The target is cytochrome b-c1 complex subunit 7.

Target sequence: LAFSEPAYLAVSATSRLLEGFRKWYYNAAGFNKLEGLMRDDTMYEDADVKEALKRIPENVYNDRMFRIKRALDLSLKHQILPKEQWTKYEEDVPYLGPYLKEVIREKKEREEWERKY

Starting minibinder sequence: SEEEEAEEEAALRELRKLLELMRDRLRRMRMRQRHGLLRMSPREKRRAKRFLRRTRRGLRILRRLYPDSRRIQRQFDRAEEVLDEIEEVVDEA

The predicted pose of the binder on its target:
Amino acid sequence: LAFSEPAYLAVSATSRLLEGFRKWYYNAAGFNKLEGLMRDDTMYEDADVKEALKRIPENVYNDRMFRIKRALDLSLKHQILPKEQWTKYEEDVPYLGPYLKEVIREKKEREEWERKY
Amino acid sequence: SEEEEAEEEAALRELRKLLELMRDRLRRMRMRQRHGLLRMSPREKRRAKRFLRRTRRGLRILRRLYPDSRRIQRQFDRAEEVLDEIEEVVDEA
């Protein structure tokens, strides 16, 4: 009884502390706030990512291209976006991740087939 | 116990999200570095170093809350490694 209740409450509170720290880090690191980037914009374009990029909708791809070009231009000019244009946490949608997962899954299935034959 | 395992898994989920963010920061810095656009004034480097110190301090405090979980400690170790890489990039900027 004494072991379960105090330990449970303390550990439950600690995971909330980790969540708070993660959210603090996101905001304090200046991720998408200053450059207008989303997290998926900066994935290194290996073969799998390049394939995933071919599959996203054209408008999503074009928006990505615009955000990257804008961020690089701001870096060149040593400028930042006006605060009202900063990317909010909820707007940072993982638009490429799902496609990458599918590409990786298909690659594993193909490799399994090739090993058999 | 099941409760301890469930809470360990919750902590691991949050740490994986945090690690993804730290790796994303490193990716952003490396992207700018590849384009020759990662240049930092001494003031900017000092600010970046202060932020790294605050982040490491937070990690040190938080990891003490999980002294008996080797899995959790390994994730904190990985986060420190990413912060070391970020600092290397700052130093070179």

All structures and outcomes here are computed rather than measured, with the effect of each mutation inferred from a predicted interface.

The first candidate carries L37V. It ranks higher than the starting design and becomes the current lead. Binder position 37 lies in a loop, where leucine and valine both rest against target Leu72, Ser75 and Leu76. Elsewhere, binder Phe76 reaches target Leu18, while binder Glu7 and Arg28 lose some packing. The smaller side chain may seat the loop better, but the local contacts do not explain the gain.

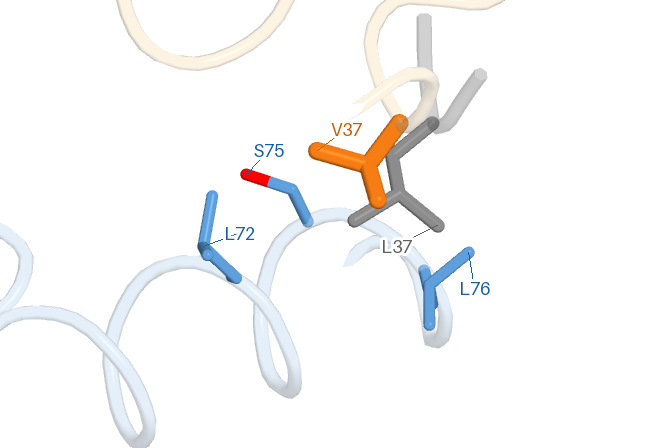
L37V beside target Leu72, Ser75 and Leu76, with the old side chain gray, the new one orange and target residues blue. Only one of the repeated predictions is pictured each time, with dashes for its possible hydrogen bonds; the discussion ignores those that don't recur across predictions.

The next candidate combines L21I, R25N and A79I, and ranks far lower. In the current lead, Leu21 of helix 1 lies among target Arg22, Tyr25, Tyr26 and Phe31, and binder Arg25 hydrogen-bonds to the backbone of target Ala29. Binder Ala79, in helix 3, has no steady target contact. The mutant cannot be placed reliably. Disturbing helix 1 is a plausible cause, although the mutations cannot be separated.

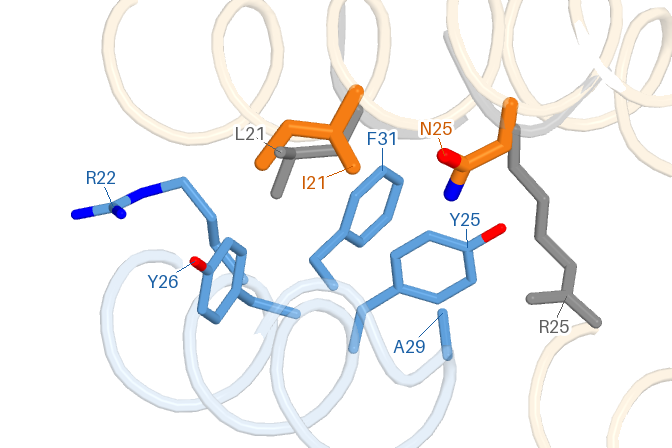
L21I and R25N, overlaid on the earlier pose, with target Arg22, Tyr25, Tyr26, Ala29 and Phe31.

With E3A, D24N and R28H, all in helix 1, the design ranks higher, and these mutations are carried forward. Binder Arg28 forms a salt bridge with target Glu35; histidine hydrogen-bonds to the same residue while fitting against target Phe31, Leu37 and Thr42. A compact polar ring may suit this partly nonpolar surface. Binder Asn24 stays against target Arg39, whose backbone gains a hydrogen bond from binder Arg27, and binder Ala3 only grazes target Val11. The credit belongs to the set.

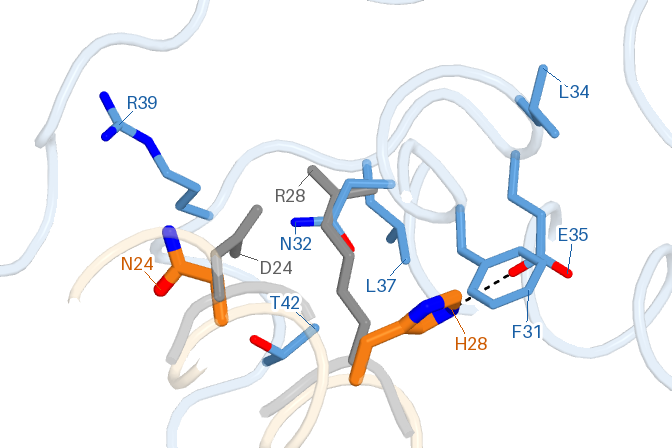
R28H and D24N with target Phe31, Glu35, Leu37, Arg39 and Thr42.

A candidate bearing E14G, N24D and Y66H ranks far below the current lead. Binder Glu14 packs against target Leu18 and Glu19 and pairs with target Arg22, whereas glycine offers only a backbone hydrogen bond to that arginine and tends to destabilize helices. In a binder loop, His66 loses the tyrosine's hydrogen bond to target Thr14. The pose shifts, and binder Leu62 and Phe76 leave target Leu18. A salt bridge from binder Asp24 to target Arg39 evidently does not compensate.

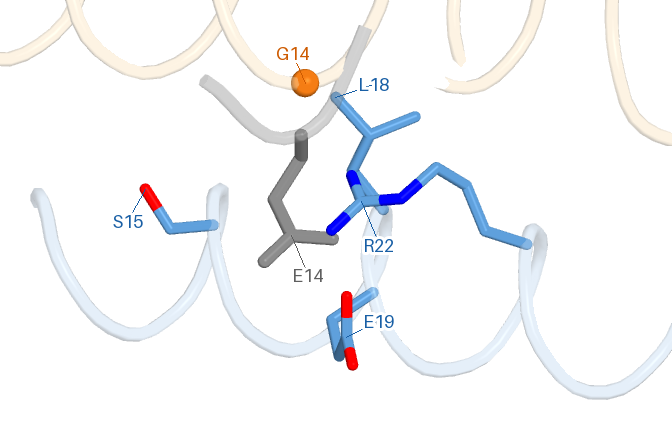
E14G with target Ser15, Leu18, Glu19 and Arg22.

Introducing E7F, K17Q and L18W also gives a far lower rank, with no dependable pose. In the current lead, Glu7 hydrogen-bonds to target Thr14 and Ser15, which a phenylalanine side chain cannot do, and binder Leu18 fits against target Phe21, Arg22 and Tyr25, where tryptophan may be too bulky. Any relief from removing the charge of binder Lys17 near target Arg22 appears to be outweighed.

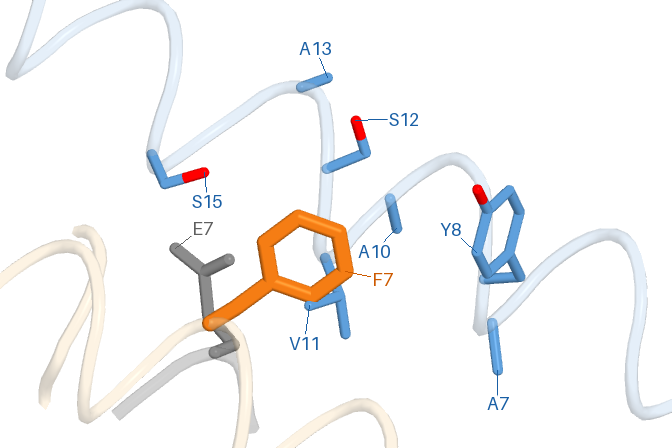
E7F, overlaid on the earlier pose, with target residues including Tyr8, Val11, Ser12 and Ser15.

A11D, R34V and R39G together leave the rank essentially unchanged and are not kept. Binder Ala11 scarcely reaches target Leu18, while aspartate hydrogen-bonds to target Ser12, Thr14 and Ser15. Meanwhile, binder Glu7 loses its bond to target Thr14, and binder positions 34 and 39 give up contact with target Tyr44 and His78, respectively. Gains and losses may cancel, or these peripheral contacts may matter little.

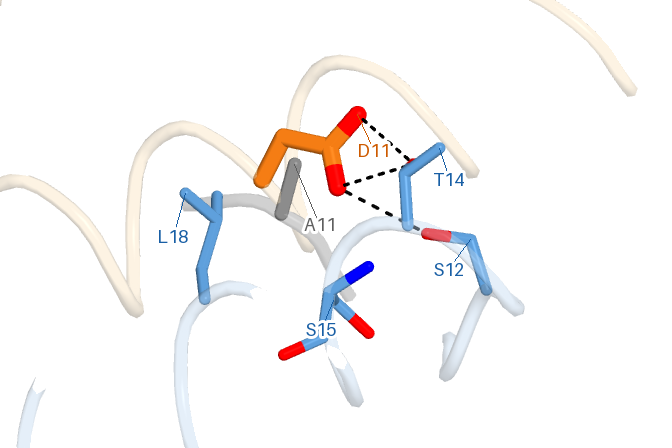
A11D with target Ser12, Thr14, Ser15 and Leu18.

The single mutation L18K ranks far lower. Binder Leu18 covers target Phe21, Arg22 and Tyr25, and with lysine in its place no reliable complex is predicted. The likely reason is the cost of burying a positive charge in a hydrophobic patch next to an arginine. Because nothing else changes, this candidate shows that position 18 itself is sensitive.

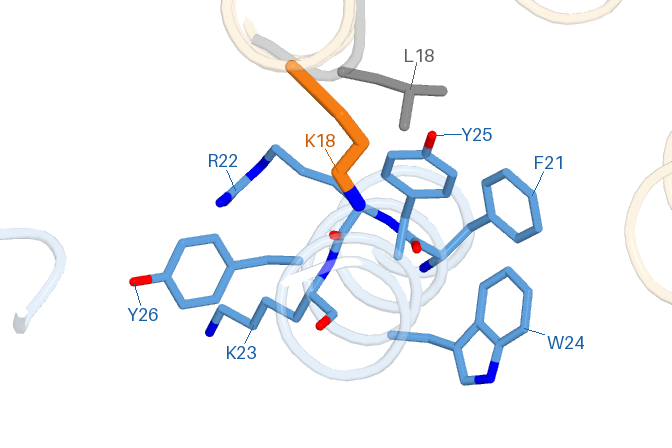
L18K, overlaid on the earlier pose, with target Phe21 through Tyr26.

The combination of L18M, R25I and T55I ranks far lower too, and its placement is uncertain. In the current lead, Leu18 and the helix 2 residue Thr55 both meet target Phe21 and Tyr25, while binder Arg25 lies on target Ala29 and Phe31. Every replacement is hydrophobic, so nonpolar character alone is not enough. Shape probably matters as well, though no one mutation can be blamed.

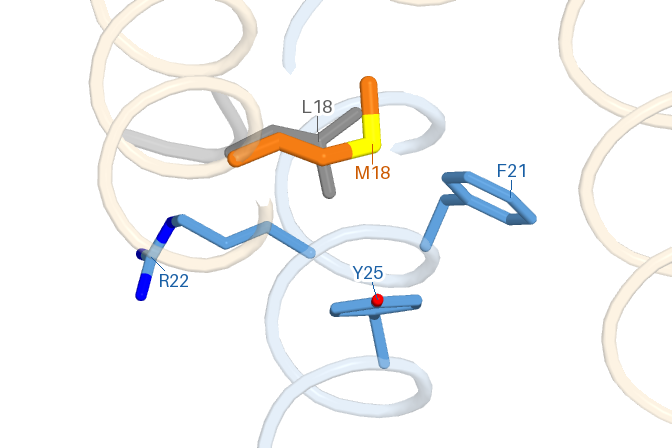
L18M, overlaid on the earlier pose, with target Phe21, Arg22 and Tyr25.

With E7P, H35K and G58V, the candidate ranks lower. Binder Pro7 still touches target Val11 but lacks the glutamate's hydrogen bonds to target Thr14 and Ser15, and it may distort helix 1. Binder Lys35 retains the contact with target Leu72, and binder Val58 meets target Phe21 more fully than glycine does. The contacts make proline the likeliest cause, without isolating it.

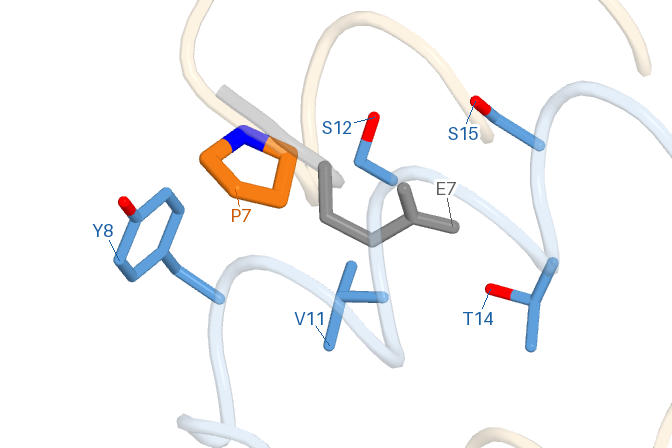
E7P with target Tyr8, Val11, Ser12, Thr14 and Ser15.

Next come E14A, L21P and R27Y, which rank far lower and yield no trustworthy pose. They remove the salt bridge from binder Glu14 to target Arg22, the leucine that lies on target Tyr25 and Tyr26, and the arginine that bonds to the backbone of target Arg39. Proline also lacks the amide hydrogen needed in the middle of a helix, so helix 1 itself may be disrupted.

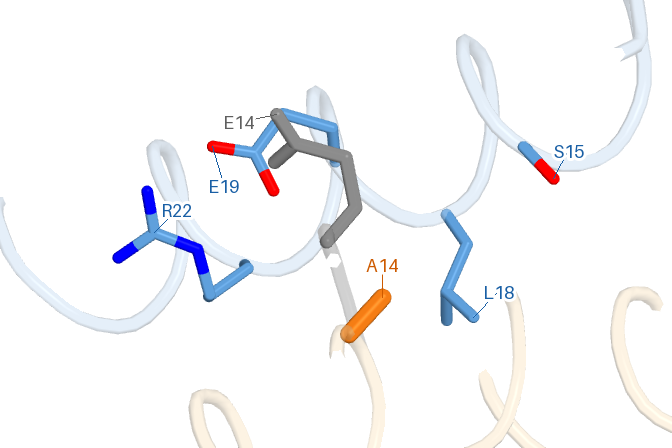
E14A with target Ser15, Leu18, Glu19 and Arg22.

The candidate with L15Y, N24E and L65Y ranks lower. Binder Tyr15 stays on target Leu18, binder Tyr65 extends from target Thr14 to Leu17, and binder Glu24 gains a salt bridge with target Arg39. However, binder Glu7 and Arg27 lose hydrogen bonds, and binder Phe76 leaves target Leu18. The larger side chains may displace their neighbors. Once again, an acid at position 24 pairs with the target in a candidate that loses ground.

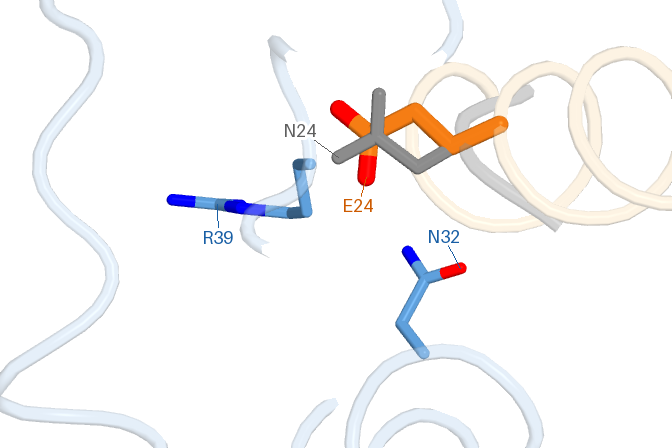
N24E with target Asn32 and Arg39.

M31R, R54T and Y66N rank about level with the current lead, which stays in place. Binder Met31 touches target Thr42; arginine instead reaches target Ile68 and Leu72 and hydrogen-bonds to the backbone of target Asp41. It also approaches target Arg64, where repulsion may offset those gains. Binder Thr54 still meets target Trp24, and binder Asn66 keeps a hydrogen bond to target Thr14, suggesting that smaller residues can serve at both positions.

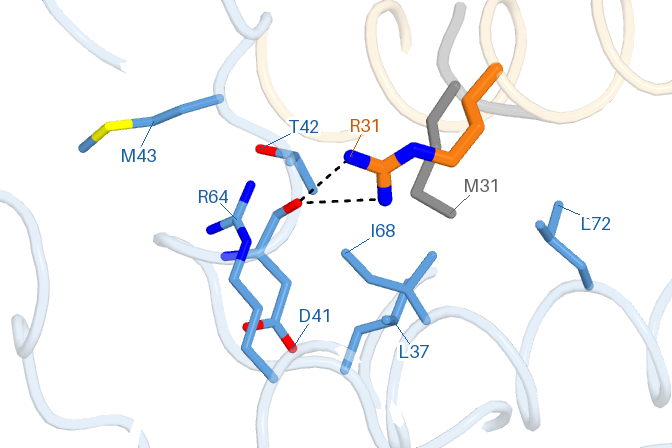
M31R with target Asp41, Thr42, Arg64, Ile68 and Leu72.

On its own, R25H makes no appreciable difference to the rank, and the current lead is retained. The arginine lies on target Ala29 and Phe31, whereas histidine keeps the Phe31 contact and both touches and hydrogen-bonds to target Tyr25. Binder Asn24 gains hydrogen bonds, but binder Leu18, Leu62 and Phe76 lose some packing. The exchange appears to be even.

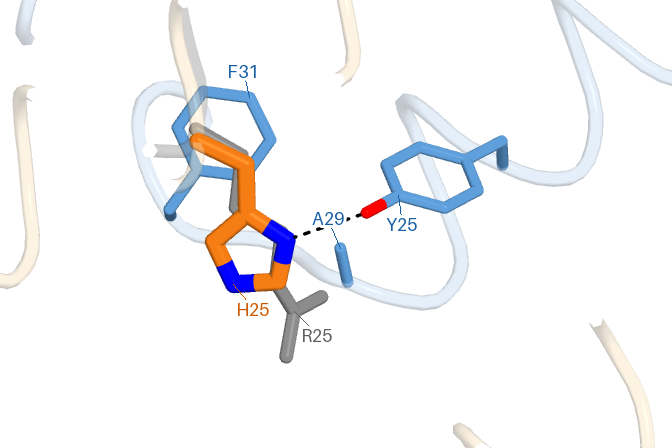
R25H with target Tyr25, Ala29 and Phe31.

A lower rank follows from E7W, R27L and F51M. In helix 2, binder Phe51 spans target Trp24, Tyr25, Ala28 and Ala29, of which methionine reaches only Ala28. Binder Trp7 and Leu27 also lose the hydrogen bonds of the residues they replace. Each mutation thins the interface, so any of them may contribute.

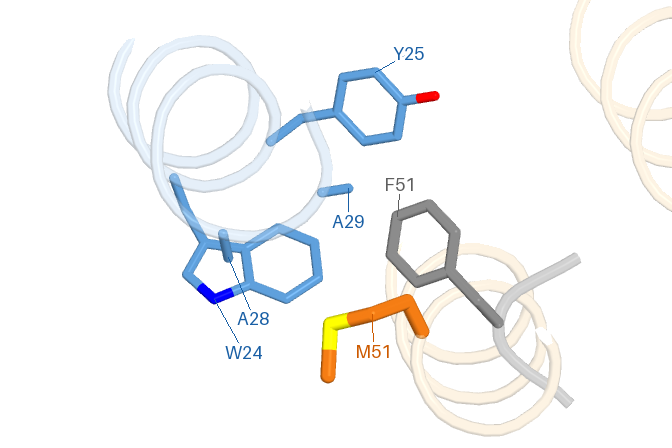
F51M with target Trp24, Tyr25, Ala28 and Ala29.

The candidate combining L18I, R25H and M31F ranks higher and becomes the current lead. Binder Phe31 keeps the methionine's contact with target Thr42 and adds target Ile68 and Leu72, the patch that arginine reaches, but without bringing a charge near target Arg64. Binder Ile18 stays on target Phe21 and Arg22 and trades target Tyr25 for target Leu18, while binder His25 engages that tyrosine. Since R25H alone is neutral, the gain probably comes from the other mutations or from the combination.

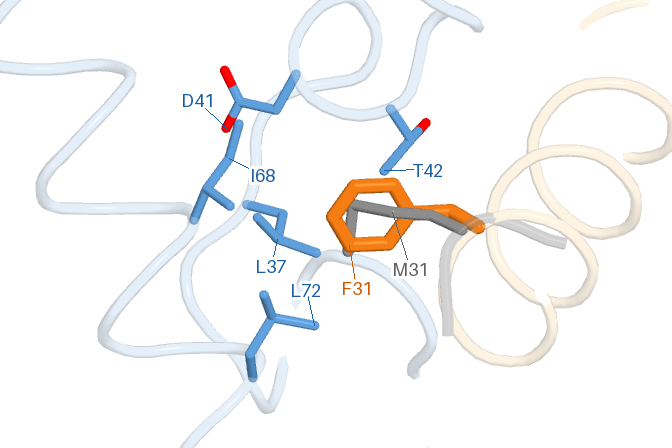
M31F with target Leu37, Asp41, Thr42, Ile68 and Leu72.

Adding H25S, R27E and H28D to this design makes it rank far lower. Binder Ser25 keeps the hydrogen bond to target Tyr25 but loses the ring's packing. Binder Glu27 no longer bonds to the backbone of target Arg39, binder Asp28 leaves target Phe31, and nearby binder Asn24 loses hydrogen bonds. Carboxylates cannot donate hydrogen bonds to backbone carbonyls, and they may also be unwelcome near target Glu35, Asp40 and Asp41.

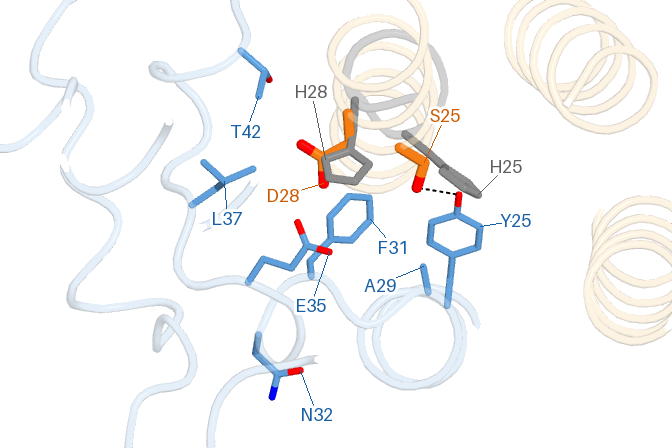
H28D and H25S with target Tyr25, Phe31, Glu35, Leu37 and Thr42.

The best design overall carries E3A, L18I, D24N, R25H, R28H, M31F and L37V. It ranks far higher than the start, and its interface is predicted with confidence.

Final sequence: SEAEEAEEEAALRELRKILELMRNHLRHMRFRQRHGVLRMSPREKRRAKRFLRRTRRGLRILRRLYPDSRRIQRQFDRAEEVLDEIEEVVDEA

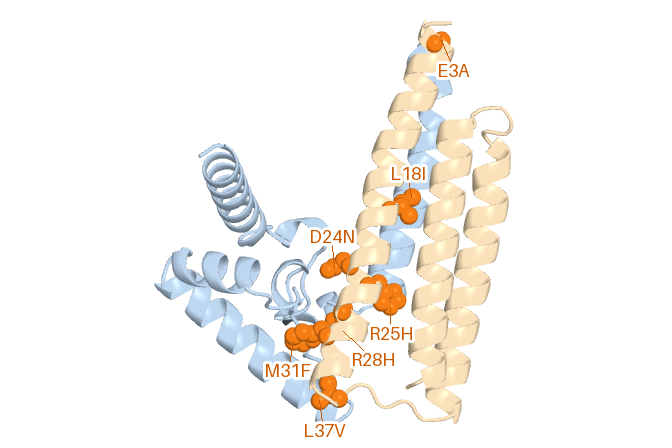
The final complex, with the target pale blue, the binder pale orange and side chains that differ from the start as orange spheres.

Against this target, the predictions favor an unbroken helix 1 that joins helix 2 in covering the hydrophobic face formed by target Leu18, Phe21, Trp24 and Tyr25. Binder position 18 suits leucine or isoleucine, supported by binder Leu21, the ring of Phe51 and Leu62. At the patch around target Ile68, Leu72 and Leu76, the favored binder residues are an uncharged aromatic at 31 and a compact valine at 37.

Between these patches, the preferred binder side chains both pack and hydrogen-bond: Asn24, Arg27, His28, and histidine or arginine at 25. Earlier in helix 1, the predictions favor keeping binder Glu14 opposite target Arg22 and binder Glu7 beside target Thr14.

The clearest thing to avoid is lysine at binder position 18. Candidates with several mutations also argue, less directly, against proline or glycine within helix 1, acids at 24, 27 and 28, and a bulky residue at 18. An added salt bridge or a larger hydrophobic side chain does not ensure better predicted binding, especially when neighboring contacts are lost.